# A nanobody against a Myxococcales DUF1232 protein

The starting design was a 121-residue nanobody set against a mostly helical face of a DUF1232 domain-containing protein from a Myxococcales bacterium. None of these binders was made or assayed, so all structures and binding effects are computed.

Target: MALSQHASELFDSLCKDFEPVHLIHLKDEMRAQLDNFREAANEHEMLPIDLAQELHDKLNVLFRQMGTYSPEQQRLVVGAARYFVSEQDEYPDTETILGLDDDVSVFNHVVALLGRDDLRMHY

Starting design: QVQLVESGGGLVQAGGSLRLSCAASGFTIEGSSAWWYRQAPGKEREWVAAIYGDEGWLWYADSVKGRFTISRDNAKNTVYLQMNSLKPEDTAVYYCNVNVDITPSEDEYYWGQGTQVTVSA

Structure prediction before any mutation:
């Protein structure tokens, strides 16, 4: 579950306060990012679209339950979602498997902190 | 057949109240997220209230906070917007929007037809 120094620093920068209305927009951005992976997978058959879909779906589970978490925990969920939609991850873009390794590691880090090991992803 | 039907709009004097309803048929609003938007003539559509996710987390635009209340009645499959202390600036067509997850990775947005609210000075 250890994050690289770069991934940890980027993730921490994304766990900032947010306006509640921005969750609506972030949900839309998560779906758009999944669509980006789907389009890239059509062009590059090696891309792990199942992993991207699982990550999106599990982030959406956390989003549907956002009201059950503390403000600090909510910032972690938002941070993981922002990491997923970010073009600033350690190995950017939809064309490499390594681009999702960081995203999955960040997600697993967050669900561990939330006590949601039922959502942990294998990568 | 999927449908959202809005009602409750009308003409009211400043300081008055209205309750808007958004009745859903063909899908269940339980667990869905719902928004009320409004659009005044010549202006862009803006959101005013939302009820989000499984727990019904509530959100309001600053311009309506303390005056408007959104609610979701799962038994009646209906979303409401209670509008109190109405001002002429609240004059607009009000739209209901519901986001429903069809599968974990697919969602749909459904829109109502809109209902006119006119607040006279």
């Amino acid at each position: 579950m250890a994050l690289s120094q770069h991934a940890s620093e980027l993730f921490d920068s994304l766990c900032k306060d947010f306006e509640p209305v921005h969750l609506i927009h972030l949900k839309d951005e998560m779906r758009a990012q999944l669509d980006n992976f789907r389009e890239a997978a059509n062009e590059h058959e090696m891309l792990p679209i199942d992993l991207a879909q699982e990550l999106h779906d599990k982030l959406n589970v956390l989003f549907r339950q956002m009201g059950t978490y503390s403000p600090e925990q909510q910032r972690l969920v938002v941070g993981a979602a922002r990491y997923f939609v970010s073009e600033q991850d350690e190995y950017p873009d939809t064309e490499t498997i390594l681009g999702l390794d960081d995203d999955v590691s960040v997600f697993n880090h967050v669900v561990a902190l939330l006590g949601r090991d039922d959502l942990r992803m294998h990568y | 057949q999927v449908q959202l039907v809005e009602s409750g709009g009308g003409l009211v004097q400043a300081g008055g109240s209205l309750r808007l309803s958004c009745a859903a048929s063909g899908f269940t609003i339980e667990g869905s997220s719902a928004w009320w938007y409004r659009q005044a003539p010549g202006k862009e559509r803006e959101w005013v209230a939302a009820i989000y996710g499984d727990e019904g987390w509530l959100w309001y635009a600053d311009s309506v906070k303390g005056r408007f209340t959104i609610s979701r009645d799962n038994a009646k499959n209906t979303v409401y917007l209670q509008m109190n202390s109405l001002k002429p600036e609240d004059t607009a067509v009000y739209y209901c929007n519901v986001n429903v997850d069809i599968t974990p990775s697919e969602d749909e947005y459904y829109w109502g037809q809109g209902t006119q609210v006119t607040v006279s000075a």

Numbering runs sequentially along each chain, without an antibody scheme. The binder's W35 (CDR1), W47 (framework), and Y52, W57 and W59 (CDR2) covered a largely nonpolar target patch including P20, V21, L23, I24 and M66. Its D54 paired with the target's R64, while CDR3 faced the charged K27, D28, R31, D57 and R64.

Each mutant was compared with the template, the best design up to that point. All changes were in the binder.

## N99Q

N99 in CDR3 only grazed the target's K27. Lengthening it to glutamine ranked lower, and no reliable binding pose emerged. So faint a contact does not explain the result.

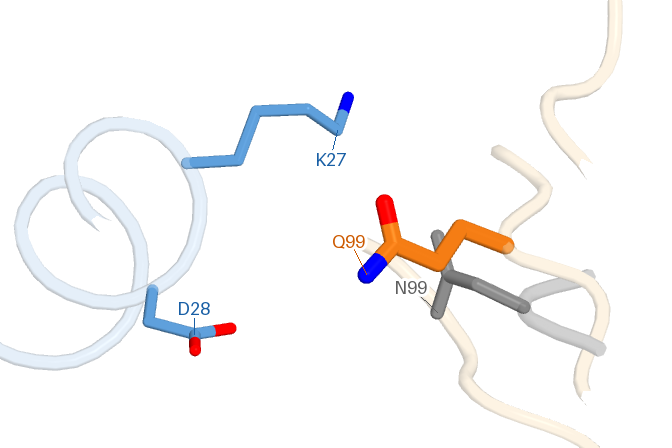
N99Q near the target's K27 and D28, with the old side chain gray, the new one orange and target residues blue. The close-ups each come from a single predicted structure, whose polar contacts are dashed; the description keeps to bonds found in a majority of the models.

## S105R

The backbone of S105 in CDR3 hydrogen-bonded to the target's R31. Arginine here was predicted to weaken binding. The mutant could not be placed with confidence, leaving the cause unclear.

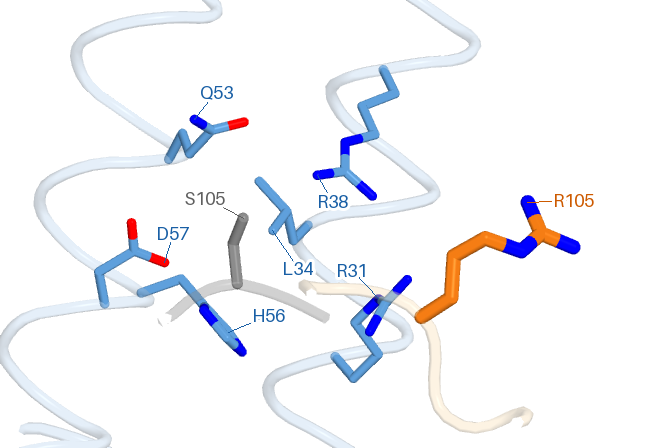
S105R overlaid on the template's pose, with the target's R31, R38, H56 and D57.

## Y109R

Y109, further along CDR3, hydrogen-bonded to the target's D28. Arginine gave a predicted gain and entered the template. It formed a salt bridge with D28, and a positive charge probably suited that carboxylate better than a neutral hydroxyl. The binder's N99 also gained a hydrogen bond to K27, and its D101 packed against R64.

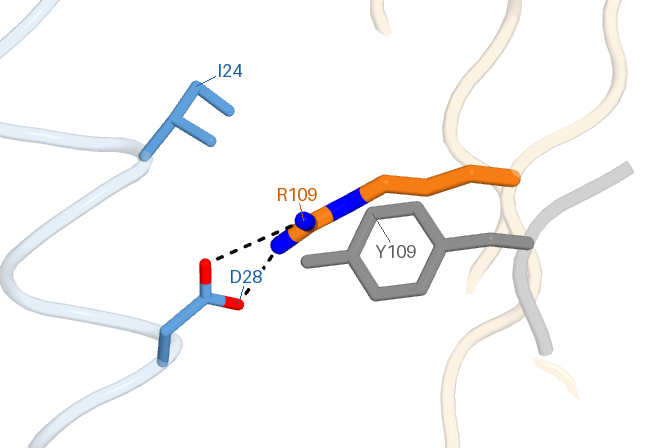
Y109R beside the target's I24 and D28.

## D101E

D101 in CDR3 bridged the target's K27 and R64 and hydrogen-bonded to N60. The predicted effect of glutamate was negative. E101 held R64 but released K27 and N60, and the binder's D107 paired with K27 instead. The binder's N99 lost K27, and its W57 lost F18. In this setting, the longer acid apparently disturbed the polar network.

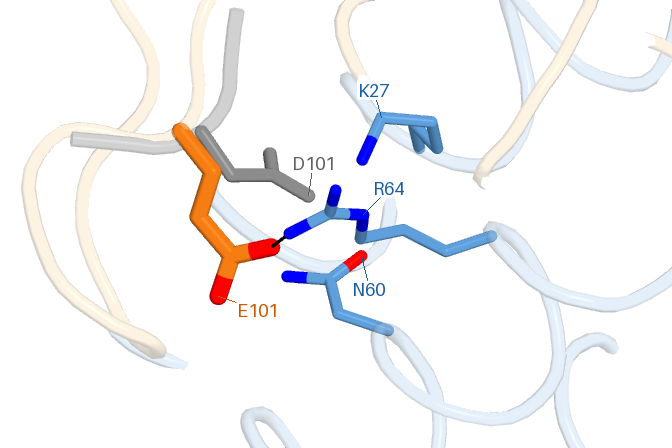
D101E among the target's K27, N60 and R64.

## D54W/E55Q/D107Y

In CDR2, D54 held the target's R64 through a salt bridge and a backbone hydrogen bond, and E55 rested on T68. D107 in CDR3 lay against K27. The mutant ranked far lower and had no dependable pose. Removing acids near basic target residues may have been costly, but no single change could be blamed.

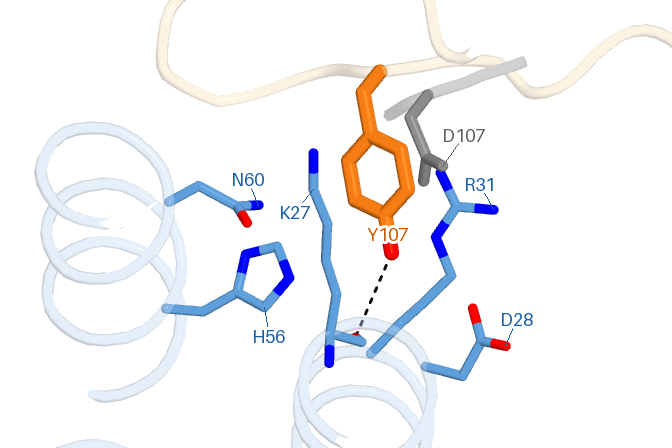
D107Y with the target's K27, D28, R31, H56 and N60.

## S105R on the Y109R template

S105 now hydrogen-bonded to the target's Q53 and D57 as well as R31. Arginine was again predicted to be damaging, with no convincing pose. Losing serine's small polar contacts may have mattered in this version of the loop.

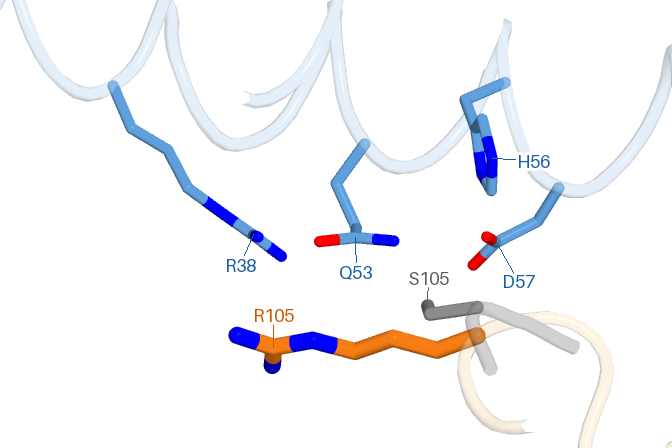
S105R near the target's R38, Q53, H56 and D57.

## W57Q

W57 in CDR2 packed against the target's F18, M66, G67 and Q74. Glutamine was predicted to strengthen binding and joined Y109R in the template. Q57 touched only G67, but the binder's Y52 now reached M66 and its D107 formed a salt bridge with K27. Removing the bulky ring may have let the rest of the interface settle more closely.

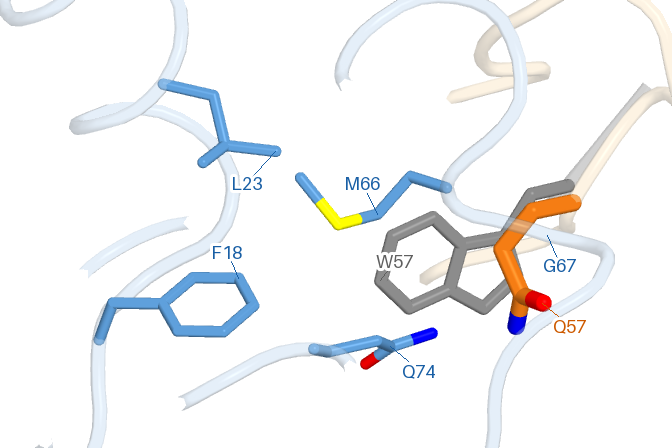
W57Q with the target's F18, L23, M66, G67 and Q74.

## G53S

G53 in CDR2 made only marginal contact with the target's R64. Serine brought a large predicted loss. S53 merely brushed R64 and G67, yet the binder's D54 lost its salt bridge and packing with R64, and its W35 left V21. Glycine probably allowed a loop shape that positioned D54.

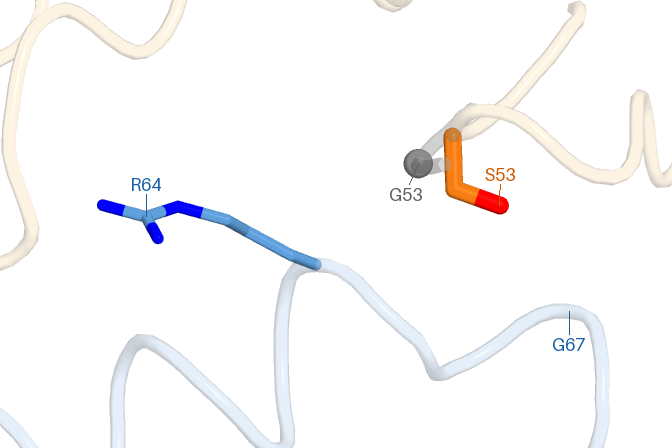
G53S beside the target's R64 and G67.

## E106M

E106 in CDR3 scarcely reached the target's R31. Methionine was predicted to be tolerated, without improving on the template, and was not kept. It was equally distant from R31, suggesting that this charge contributed little.

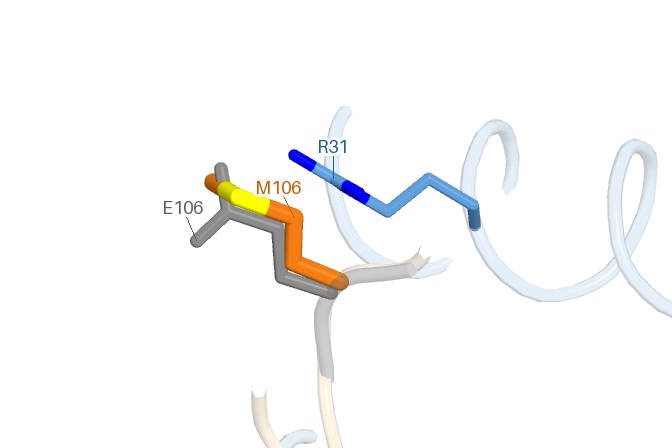
E106M near the target's R31.

## E55Y

E55 lay against the target's G67 and T68. With tyrosine the ranking hardly moved, and the template stayed. Y55 added packing against Q65, and the binder's D101 regained a hydrogen bond to N60. This spot seemed to accept a ring without rewarding it.

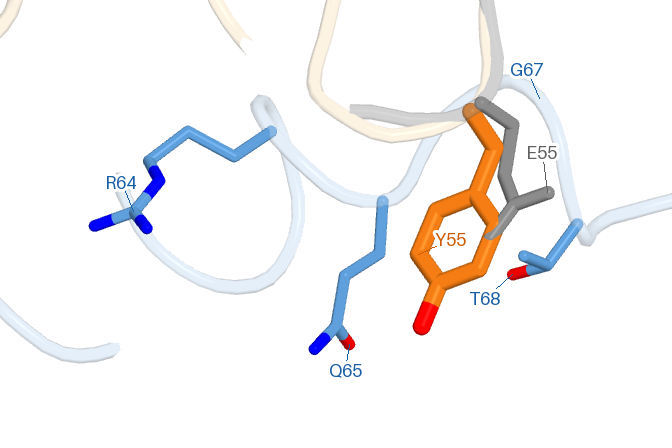
E55Y alongside the target's R64, Q65, G67 and T68.

## W59R

W59 in CDR2 covered the target's F18, P20, L23 and M66. Arginine was predicted to weaken binding severely, and no trustworthy pose remained. A flexible, charged side chain was probably a poor substitute for a broad ring on this hydrophobic patch.

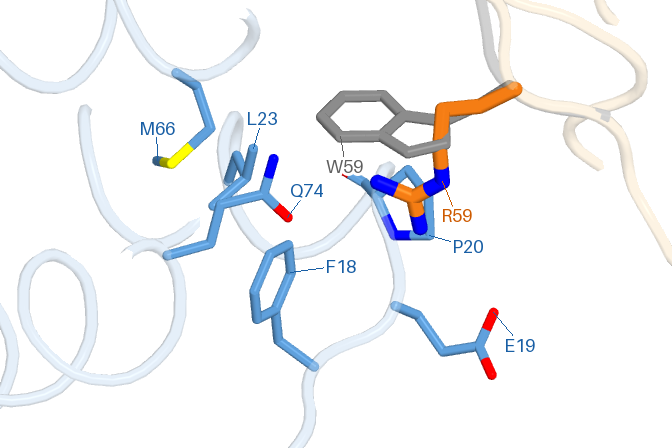
W59R overlaid on the template's pose, with the target's F18, P20, L23 and M66.

## W35Y

W35 in CDR1 packed against the target's P20, V21 and I24. The tyrosine mutant ranked lower. Y35 reached only I24, so the smaller ring likely covered too little of the patch. The binder's D101 also lost its packing with R64, and its D107 lost the K27 salt bridge.

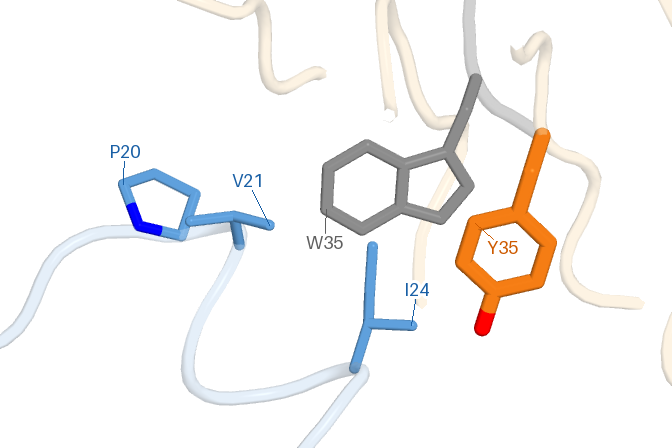
W35Y with the target's P20, V21 and I24.

## E55D/D101E/S105R

E55 rested on the target's G67 and T68, D101 bridged K27 and R64, and the S105 backbone bonded to R31. Together these changes were predicted to be advantageous, and all were carried forward.

D55 kept the same partners. E101 held both K27 and R64 and hydrogen-bonded to N60. R105 retained the backbone bond, packed against the target's L34 and H56 and formed a salt bridge with D57, despite lying near the like-charged R38. The binder's N99 lost its bond to K27, and its P104 left D57.

D101E and S105R had each ranked lower alone, on templates that still carried W57. Their effects therefore seemed to depend on the surrounding sequence, and the gain could not be assigned to one change.

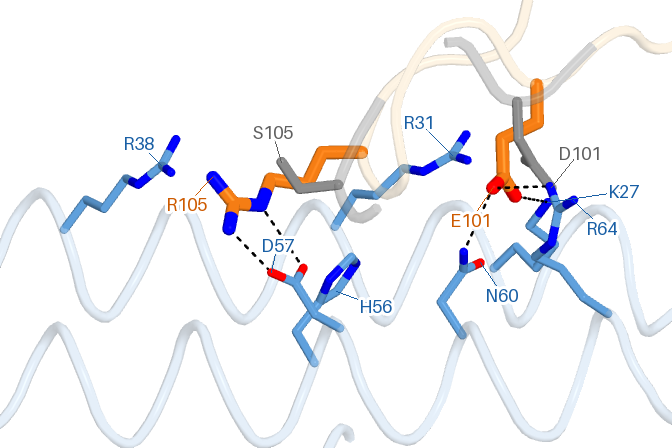
S105R and D101E with the target's K27, R31, D57, N60 and R64.

## D54Y/Q57D/E101K

D54 paired with the target's R64, Q57 touched G67 and hydrogen-bonded to Q74, and E101 linked K27, N60 and R64. The predicted effect was strongly negative, and the pose became uncertain. Removing acids from R64 while putting lysine between basic residues plausibly caused repulsion, though the changes were not separated.

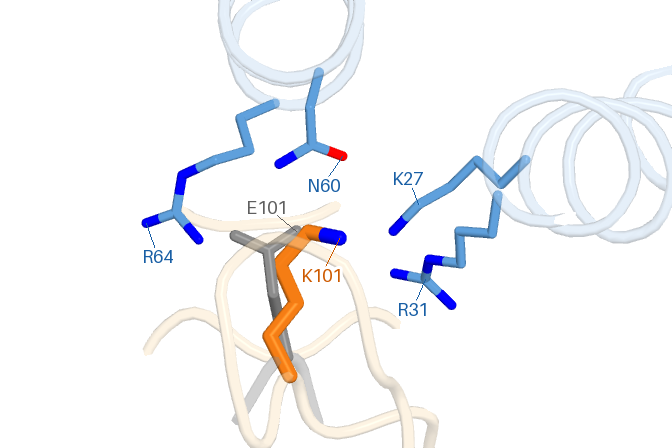
E101K overlaid on the template's pose, with the target's K27, R31, N60 and R64.

## D55F/N99H/D107S

D55 lay on the target's G67 and T68, N99 grazed I24, and D107 bridged K27 and R31. This mutant ranked much lower and yielded no credible pose. Since position 55 had accepted tyrosine, the loss of D107's charge or the enlargement of N99 seemed likelier causes, but neither was isolated.

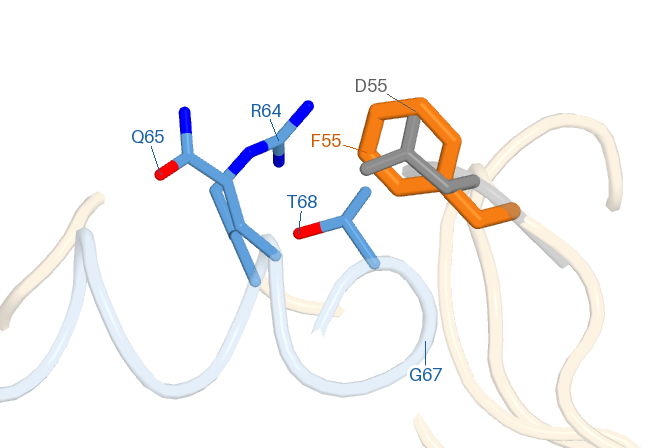
D55F beside the target's R64, Q65, G67 and T68.

## What the predictions favor

The best design carried E55D/W57Q/D101E/S105R/Y109R. It ranked far higher than the start, with a confidently modelled interface.

Final design: QVQLVESGGGLVQAGGSLRLSCAASGFTIEGSSAWWYRQAPGKEREWVAAIYGDDGQLWYADSVKGRFTISRDNAKNTVYLQMNSLKPEDTAVYYCNVNVEITPREDERYWGQGTQVTVSA

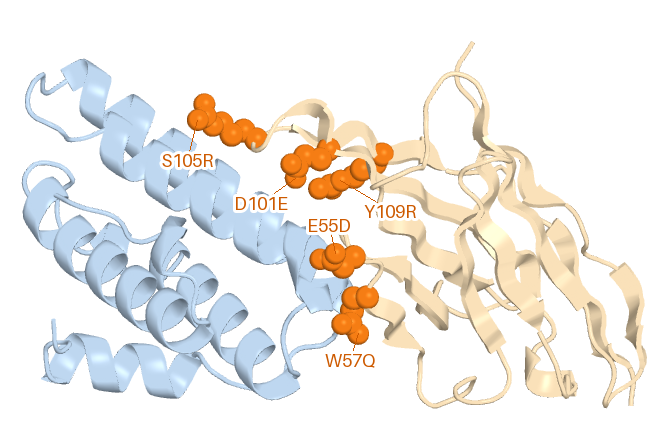
The final complex, with the target pale blue, the binder pale orange and side chains that differ from the start as orange spheres.

The predictions favor large aromatics over the target's nonpolar patch from F18 to I24 and M66, especially tryptophan at binder positions 35 and 59, supported by W47 and Y52. At position 57, the smaller, polar glutamine was preferred.

On the charged surface they favor complementary partners: acids at binder positions 54, 101 and 107 facing the target's R64, K27 and R31, and arginine at 109 facing D28. The binder's R105, paired with the target's D57, was favored only alongside E55D and D101E on the W57Q template. Binder positions 55 and 106 appeared more permissive.

The predictions argue against adding a side chain at the binder's G53, enlarging its N99, shrinking W35, placing a charge at 59, or stripping away the acids that meet the target's basic residues.